# Substitutions in a minibinder against the chaperone SycN

The target is the type III secretion chaperone SycN from Betaproteobacteria.

Target sequence: MTPMIASTLEEFGRSIGMDALATDATGTLSLRLGRERRLSFHASNTGVLLMLSAPLAAGNQLETKCRALTLCRLSQGWHLPVRAGLTSDGHLVFTTQLEAREFRLHVLEQACELLGHLHDQIHFQG

Starting minibinder: DISKYEKNIFGYDILKQLVLNELAEKVDEALKKIKSKKIVEKKLKAYVKLLDKYSKKIKKGESEEEALEIFQKLVKDLVKEIEKEA

Folding the sequences together gives this model.
Amino acid sequence: MTPMIASTLEEFGRSIGMDALATDATGTLSLRLGRERRLSFHASNTGVLLMLSAPLAAGNQLETKCRALTLCRLSQGWHLPVRAGLTSDGHLVFTTQLEAREFRLHVLEQACELLGHLHDQIHFQG
Amino acid sequence: DISKYEKNIFGYDILKQLVLNELAEKVDEALKKIKSKKIVEKKLKAYVKLLDKYSKKIKKGESEEEALEIFQKLVKDLVKEIEKEA
Repeated sequence: MTPMIASTLEEFGRSIGMDALATDATGTLSLRLGRERRLSFHASNTGVLLMLSAPLAAGNQLETKCRALTLCRLSQGWHLPVRAGLTSDGHLVFTTQLEAREFRLHVLEQACELLGHLHDQIHFQG
Repeated sequence: DISKYEKNIFGYDILKQLVLNELAEKVDEALKKIKSKKIVEKKLKAYVKLLDKYSKKIKKGESEEEALEIFQKLVKDLVKEIEKEA
């Protein structure tokens, strides 16, 4: 993990009222946001995989998953590349891969806003 | 109410998610060549069904490694089908 990634995580922690945010030895950090959402980081020498997951509502899951995939197509023109997936426990996840050299607080905050916006769009139809 | 939580489970999910992202990217790249929105929707639904099949295998307690291998094979077959449509 590069010093820039560690410094940015520390800054992010302060911005959300948490001391000493750091990854474990495998490069992983997971944070619970409210009751339903989970924000996770996987740091490596090349960058950080940022993930935001939330449970899927019981109804219309096929259509919801299709909408999530459609939202993540490159033709949508988001300022970061995003992908949709499922966690092992069946939660919907939106992800973006950030390069190590661009992993700064403002980029991280924009990425979190984007992933949250994608989840909001999915829930808006609910 | 942010807190550190459940690092071990997420470590394994993260590695699987990297593979899943790579496969999703290949599907998306193949779909760029298709102009019909109806066909694109049909293929995205097919991909979701493969994801659901994978998720069901994991929930039933089948080998995660074997389930991922089967999923990768089926996605590669789907990409070939999409390429034939282009």

Every structure and change in binding described here is a computational prediction, with no laboratory measurement behind it.

## N21H + E41K

In the binder's first helix, Asn21 packs against target Arg83 and hydrogen-bonds to Thr95, while Glu41 in the second helix has no lasting contact. The design is predicted to bind worse than the start, which remains the running best. It has no reliable placement on the target, so the cause is unclear.

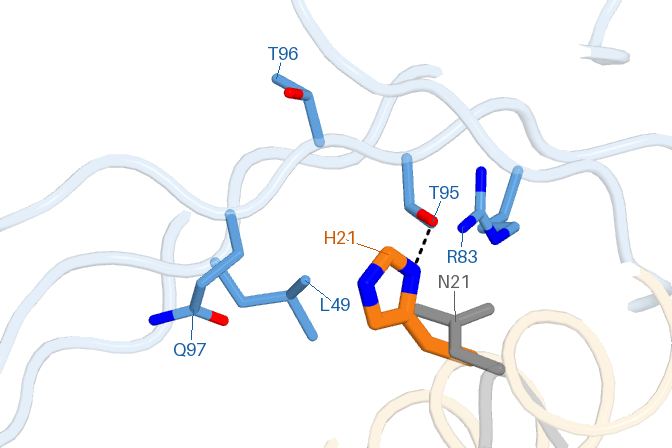
N21H near target Arg83 and Thr95, with the old side chain gray, the new one orange and target residues blue. Each close-up shows one of several predicted models, with close polar atoms joined by dashes; a bond that most other predictions lack is treated as absent in the text.

## A24Q + L51K

Binder Ala24, in the first helix, grazes target Arg83, and Leu51, in the second, grazes Leu86. The substitutions are predicted to destabilize the complex, and no clear binding mode emerges. Extra bulk at 24 or a charge beside the target's leucine may fit poorly.

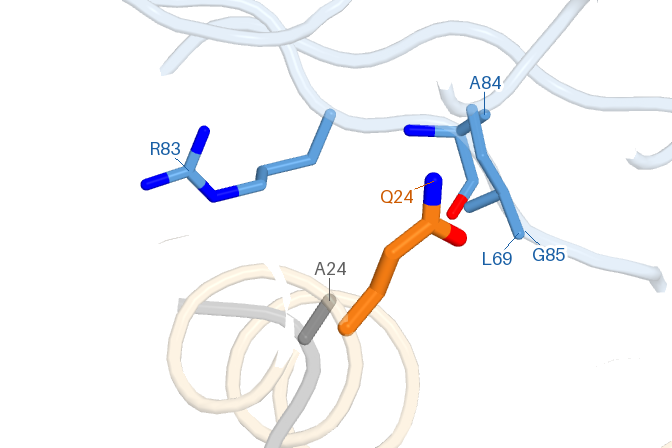
A24Q near target Arg83 and Ala84, with the variant overlaid on the earlier pose.

## E6L + I14Q

The binder's loop residue Glu6 forms a salt bridge with target Arg38, and Ile14 in the first helix rests on Thr28, His42 and Met51. A weaker binder is expected. Its position is uncertain, but leucine cannot form the salt bridge, and glutamine is probably a poorer partner for methionine.

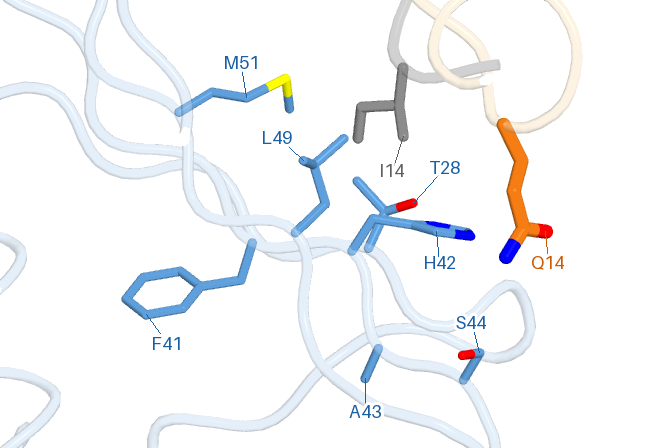
I14Q near target Thr28, His42 and Met51, with the variant overlaid on the earlier pose.

## D1E + Y5V + E6M

Binder Asp1 brushes target Arg32, Tyr5 in the short strand brushes Ser30 and Arg32, and Glu6 pairs with Arg38. This design is predicted to bind worse and lacks a dependable pose. Losing the acid at 6 is again a possible cause.

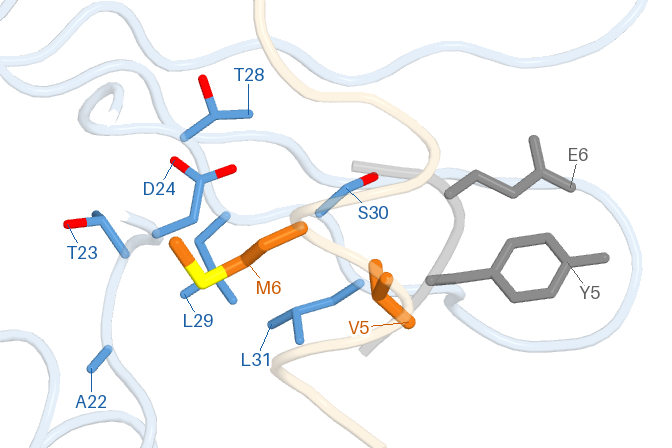
E6M and Y5V near target Thr28, Leu29 and Ser30, with the variant overlaid on the earlier pose.

## K16S + A24K + K32R

Along the binder's first helix, Lys16 has no stable contact, Ala24 lightly touches target Arg83, and Lys32 lightly touches Arg73 and Leu74. Together the substitutions are predicted to destabilize the complex. No trustworthy pose results, though added positive charge near the target's arginines could be repulsive.

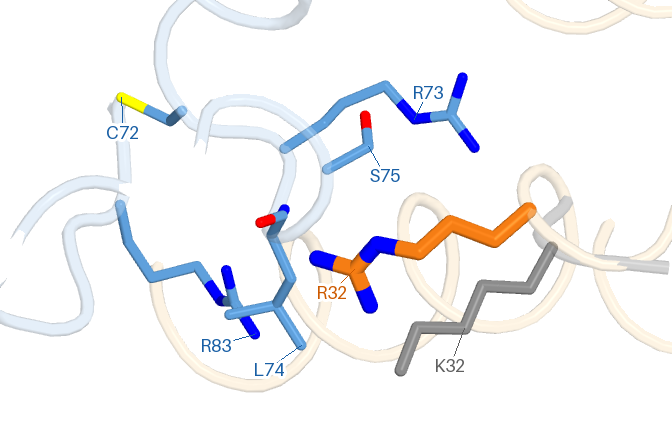
K32R near target Arg73, Leu74 and Arg83, with the variant overlaid on the earlier pose.

## F10L + I14F + D28E

Binder Phe10, in a loop, lies against target Arg38, Ser40 and Met51. In the first helix, Ile14 meets Thr28, His42 and Met51, and Asp28 forms salt bridges with Arg73 and Arg83. The design is expected to be a weaker binder, with no settled placement. Charges are unchanged, so shape may be the problem.

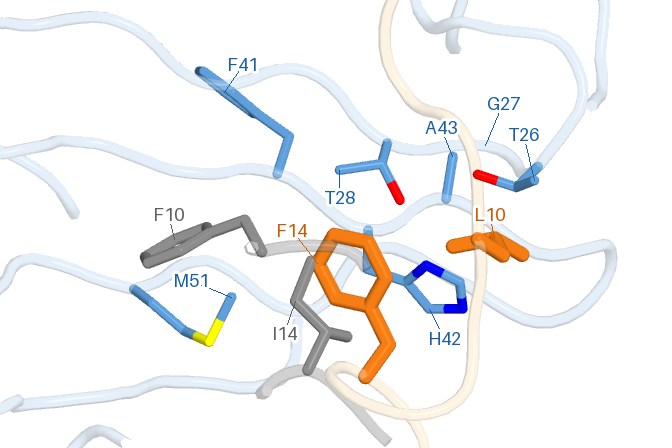
I14F and F10L near target Thr28, His42 and Met51, with the variant overlaid on the earlier pose.

## D13S + V40S

Asp13 in the binder's first helix hydrogen-bonds to target Ser88, and Val40 in the second skims Arg73. Predicted binding is worse, and the pose is unresolved. Serine at 13 may be too short to keep the hydrogen bond.

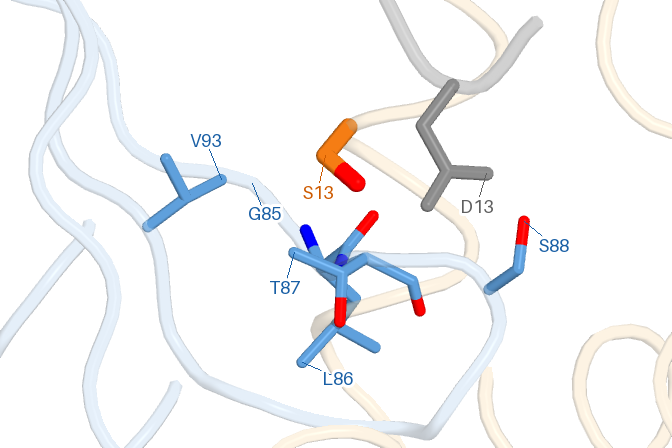
D13S near target Thr87 and Ser88, with the variant overlaid on the earlier pose.

## E6R + D13L + E25A

Binder Glu6 pairs with target Arg38, Asp13 bonds to Ser88, and Glu25 in the first helix leans on Arg83. These substitutions are predicted to destabilize the complex, again without a reliable pose. Removing these acids and setting an arginine opposite Arg38 probably suits this basic surface badly.

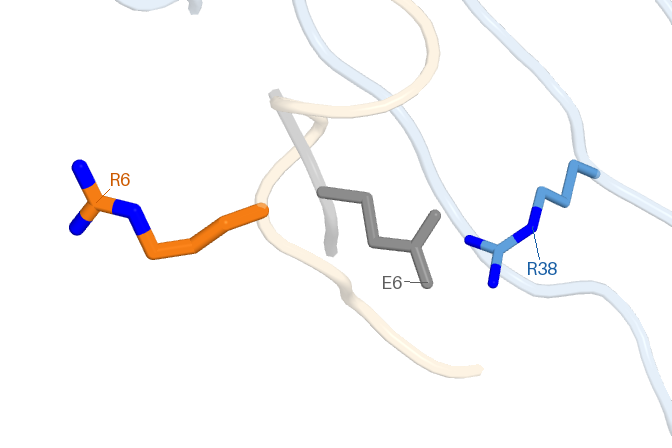
E6R beside target Arg38.

## D13E + K32D

Binder Asp13 hydrogen-bonds to target Ser88, while Lys32 only grazes Arg73 and Leu74. This design is predicted to bind better and becomes the running best.

Glu13 packs on target Thr87 and bonds to both the side chain and backbone of Ser88, and Asp32 forms a salt bridge with Arg73. Binder Lys16 also gains a bond to Ser88, and Asp28 packs against Arg83. The longer reach at 13 and the reversed charge at 32 could each help.

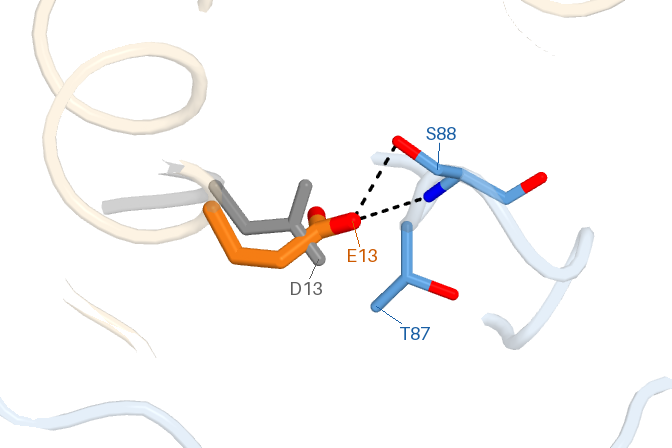
D13E beside target Thr87 and Ser88.

## I14P + L18F + V48F

In the binder's first helix, Ile14 contacts target His42 and Met51, and Leu18 contacts Leu49. Val48 in the second sits against Leu62, Lys65 and Cys66. A much weaker binder is expected, and it has no credible pose. Proline may disturb the helix, and the aromatic rings may crowd sites suited to aliphatic side chains.

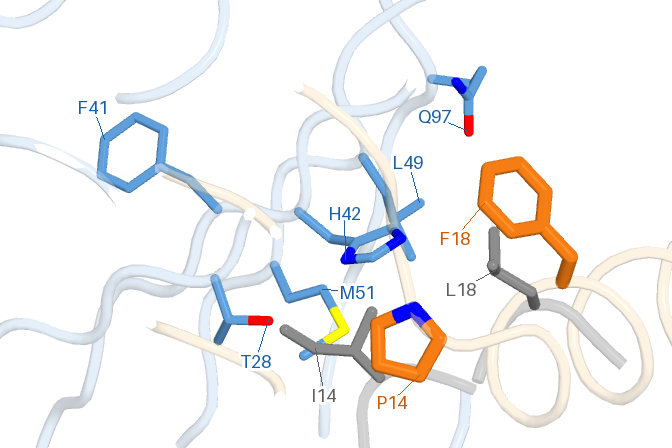
I14P and L18F near target His42, Leu49 and Met51, with the variant overlaid on the earlier pose.

## Y5H + F10P + L44M

In the running best, binder Tyr5 packs on target Met18, Phe10 on Thr28, and Leu44, in the second helix, on Leu69. The substitutions are predicted to stabilize the complex greatly, and all are carried forward.

His5 lies against target Ser30 with a backbone-to-backbone hydrogen bond, and binder Ser3 makes another to Arg32. Met44 spreads across Cys66, Leu69 and Arg73. Pro10 has no steady contact, and Glu25 loses its packing on Arg83. Better strand pairing and methionine's flexible reach are plausible reasons, though their shares cannot be separated.

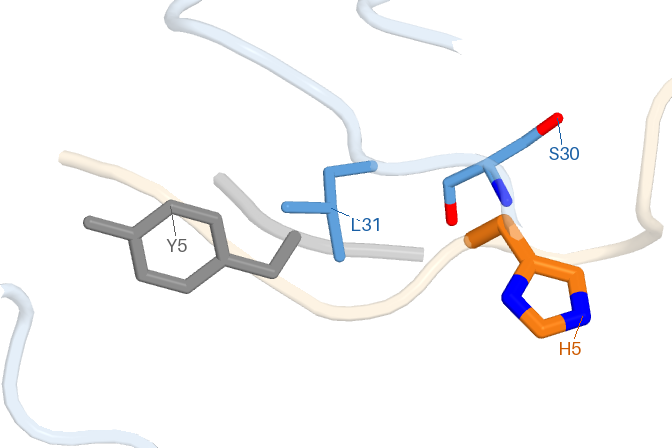
Y5H beside target Ser30 and Leu31, with the old binder overlaid on the new pose.

## I2N + N21H + M44Q

Near the binder's N-terminus, Ile2 packs on target Ile16, Met18, Leu31 and Leu33. Asn21 meets Arg83 and Thr95, and Met44 covers Cys66, Leu69 and Arg73. The design is predicted to bind far worse.

Asn2 only brushes target Met18, and backbone bonds to Gly34 and Arg32 disappear. His21 keeps the Thr95 bond and adds packing on Leu49 and Thr96. Gln44 bonds to Thr70 but packs only on Leu69. Reduced nonpolar contact and looser strand pairing may outweigh the additions.

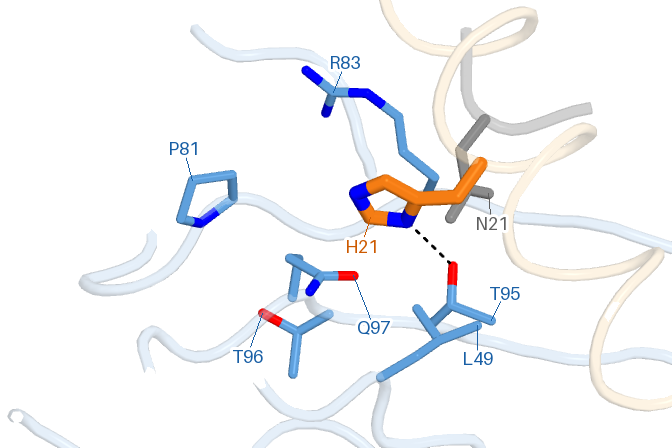
N21H among target Leu49, Arg83, Thr95 and Thr96.

## D1I + H5Q + N8H

Binder Asp1 and His5 make backbone bonds to target Gly34 and Ser30, respectively. The loop residue Asn8 hydrogen-bonds to Asp24 and the backbone of Thr28 and Ser30. The substitutions are predicted to destabilize the complex severely.

Ile1 has no lasting contact, Gln5 merely skims target Met18 and Arg32, and His8 skims Ser30. The hydrogen-bond network is gone, perhaps partly because a ring cannot reproduce the geometry of asparagine's compact amide.

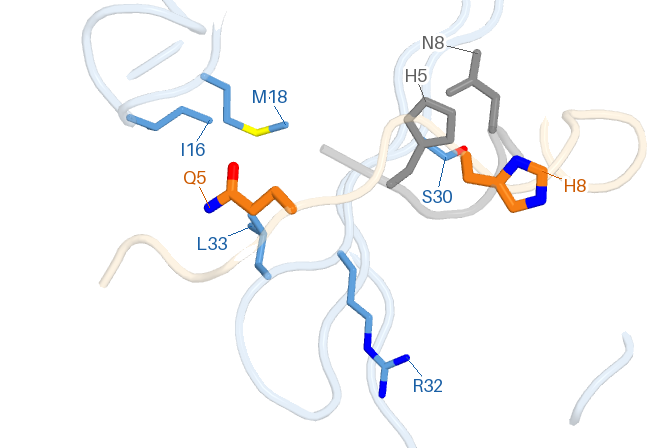
H5Q and N8H near target Met18, Ser30 and Arg32, with the old binder overlaid on the new pose.

## Q17L + E25W + M44Y

In the binder's first helix, Gln17 loosely touches target Met51, Gly85, Leu86, Val93 and Thr95, and Glu25 grazes Arg83. Met44 lies on Cys66, Leu69 and Arg73. This is expected to be a far weaker binder.

Leu17 stays loosely engaged, Trp25 packs on target Arg83, and Tyr44 bonds to Arg73 but leaves Cys66. Binder Ile9 loses its contacts with Thr28 and Ser30, and Glu13 with Thr87, suggesting that the new side chains shift the binder's seating.

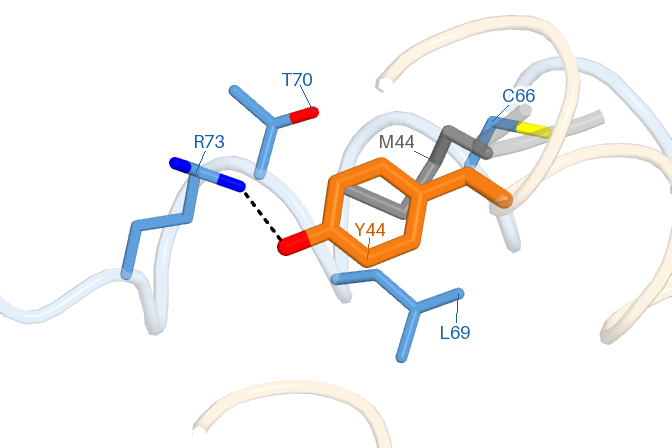
M44Y beside target Cys66, Leu69, Thr70 and Arg73.

## I9F + N21H

The binder's loop residue Ile9 packs on target Thr28, Ser40 and Met51, and its backbone bonds to Ser30. Asn21 meets Arg83 and Thr95. The design is predicted to bind worse.

Phe9 gains target Arg38 but gives up Thr28 and the Ser30 bond, while His21 extends to Thr96 and Gln97. Binder Met44 and Val48 both lose Cys66. The larger residue at 9 may displace the loop, although its effect is not isolated.

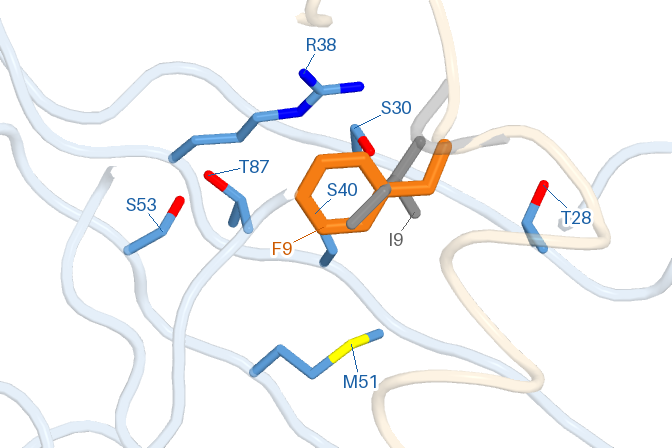
I9F near target Thr28, Ser30, Arg38, Ser40 and Met51.

## K7L + Q17I

Binder Lys7, in the loop after the strand, brushes target Ser30 and Arg38, and Gln17 sits loosely near Met51 and Leu86. A large destabilization of the complex is predicted.

Leu7 still only brushes Ser30. Ile17 packs on target Met51, but binder Ile2, Lys4 and His5 each lose packing. These local changes do not readily explain the size of the drop.

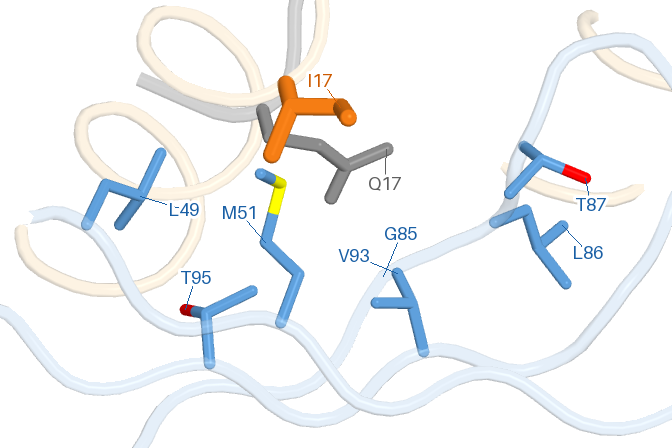
Q17I near target Met51, Leu86 and Val93.

## Q17F + D52F

Binder Gln17 lightly contacts the target's sheet, and Asp52 in the second helix forms a salt bridge with target Lys65. The design is predicted to bind much worse.

Phe17 packs on target Met51, Leu86, Thr87 and Val93, and Phe52 on Gln61, Leu62 and Lys65. However, the salt bridge is lost, as is binder Lys16's bond to the Leu86 backbone. The added packing apparently cannot replace these polar links, and every hydrophobic residue tried at 17 has accompanied a large predicted loss.

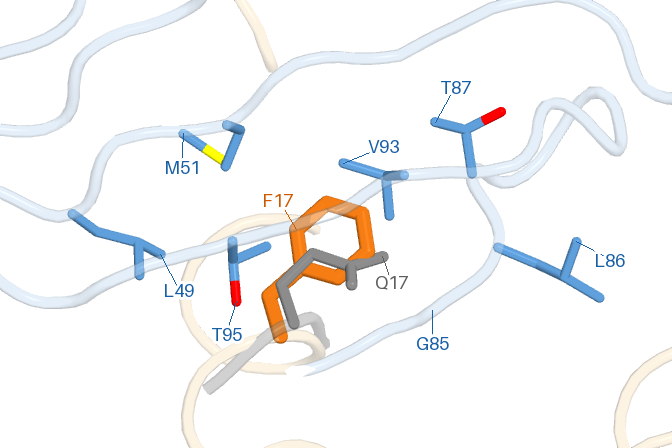
Q17F among target Met51, Leu86, Thr87 and Val93.

## I2N + L20Q + N21H

Binder Ile2 rests on target Ile16, Met18, Leu31 and Leu33. In the first helix, Leu20 grazes Gly85 and Leu86, and Asn21 meets Arg83 and Thr95. The design is expected to be a stronger binder and becomes the running best.

Gln20 hydrogen-bonds to the backbone of target Leu86, while His21 keeps the Thr95 bond and adds packing on Thr96. The binder's strand shifts by one residue, so Asn2 and Lys4 now make the backbone bonds to Gly34 and Arg32. I2N + N21H fared far worse alongside M44Q, which suggests that gaining Gln20, keeping Met44, or both make the difference.

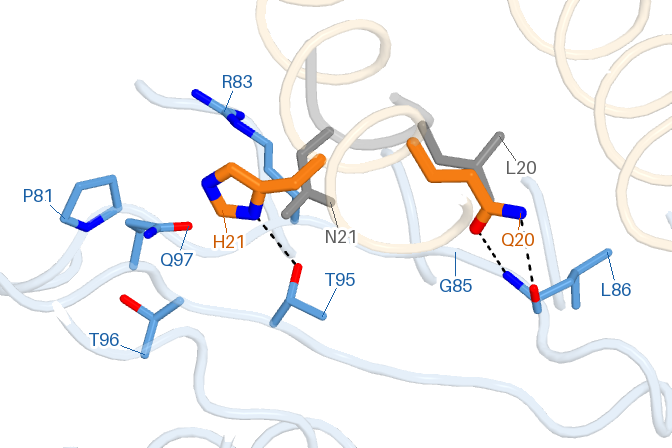
N21H and L20Q near target Arg83, Leu86, Thr95 and Thr96.

## What SycN wants from a binder

The best design overall carries I2N + Y5H + F10P + D13E + L20Q + N21H + K32D + L44M. It is predicted to bind far better than the start, with a confidently modelled interface.

Final minibinder: DNSKHEKNIPGYEILKQLVQHELAEKVDEALDKIKSKKIVEKKMKAYVKLLDKYSKKIKKGESEEEALEIFQKLVKDLVKEIEKEA

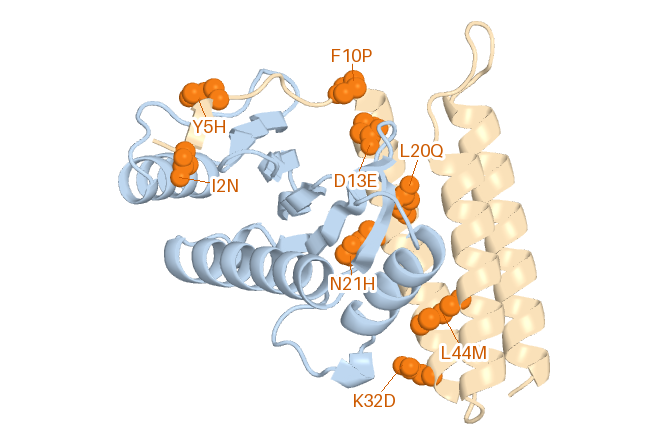
The final complex, with the target pale blue, the binder pale orange and side chains that differ from the start as orange spheres.

The predictions favor an N-terminal segment that pairs its backbone with target Ser30, Arg32 and Gly34, supported by binder His5 and the hydrogen bonds of Asn8. They also favor acids facing the target's basic residues: Glu6 at Arg38, Asp28 at Arg73 and Arg83, Asp32 at Arg73, and Asp52 at Lys65.

Along target Leu86 to Ser88, the preferred partners are long polar side chains, namely binder Glu13, Lys16, Gln17 and Gln20. Histidine at 21 fits against target Arg83 and Thr95, but it also appears in designs predicted to bind worse, so its own value is uncertain.

Nonpolar contacts are best made by medium-sized, non-aromatic residues. Binder Ile9, Ile14 and Leu18 meet target Met51, His42 and Leu49, respectively, while Met44 and Val48 cover the helix bearing Leu62 and Leu69.

Because the substitutions came in groups, each preference is an inference. Taken together, the predictions argue against removing the paired acids, adding positive charge near the target's arginines, making position 17 hydrophobic, or placing aromatic rings at 9, 14, 18, 44 or 48.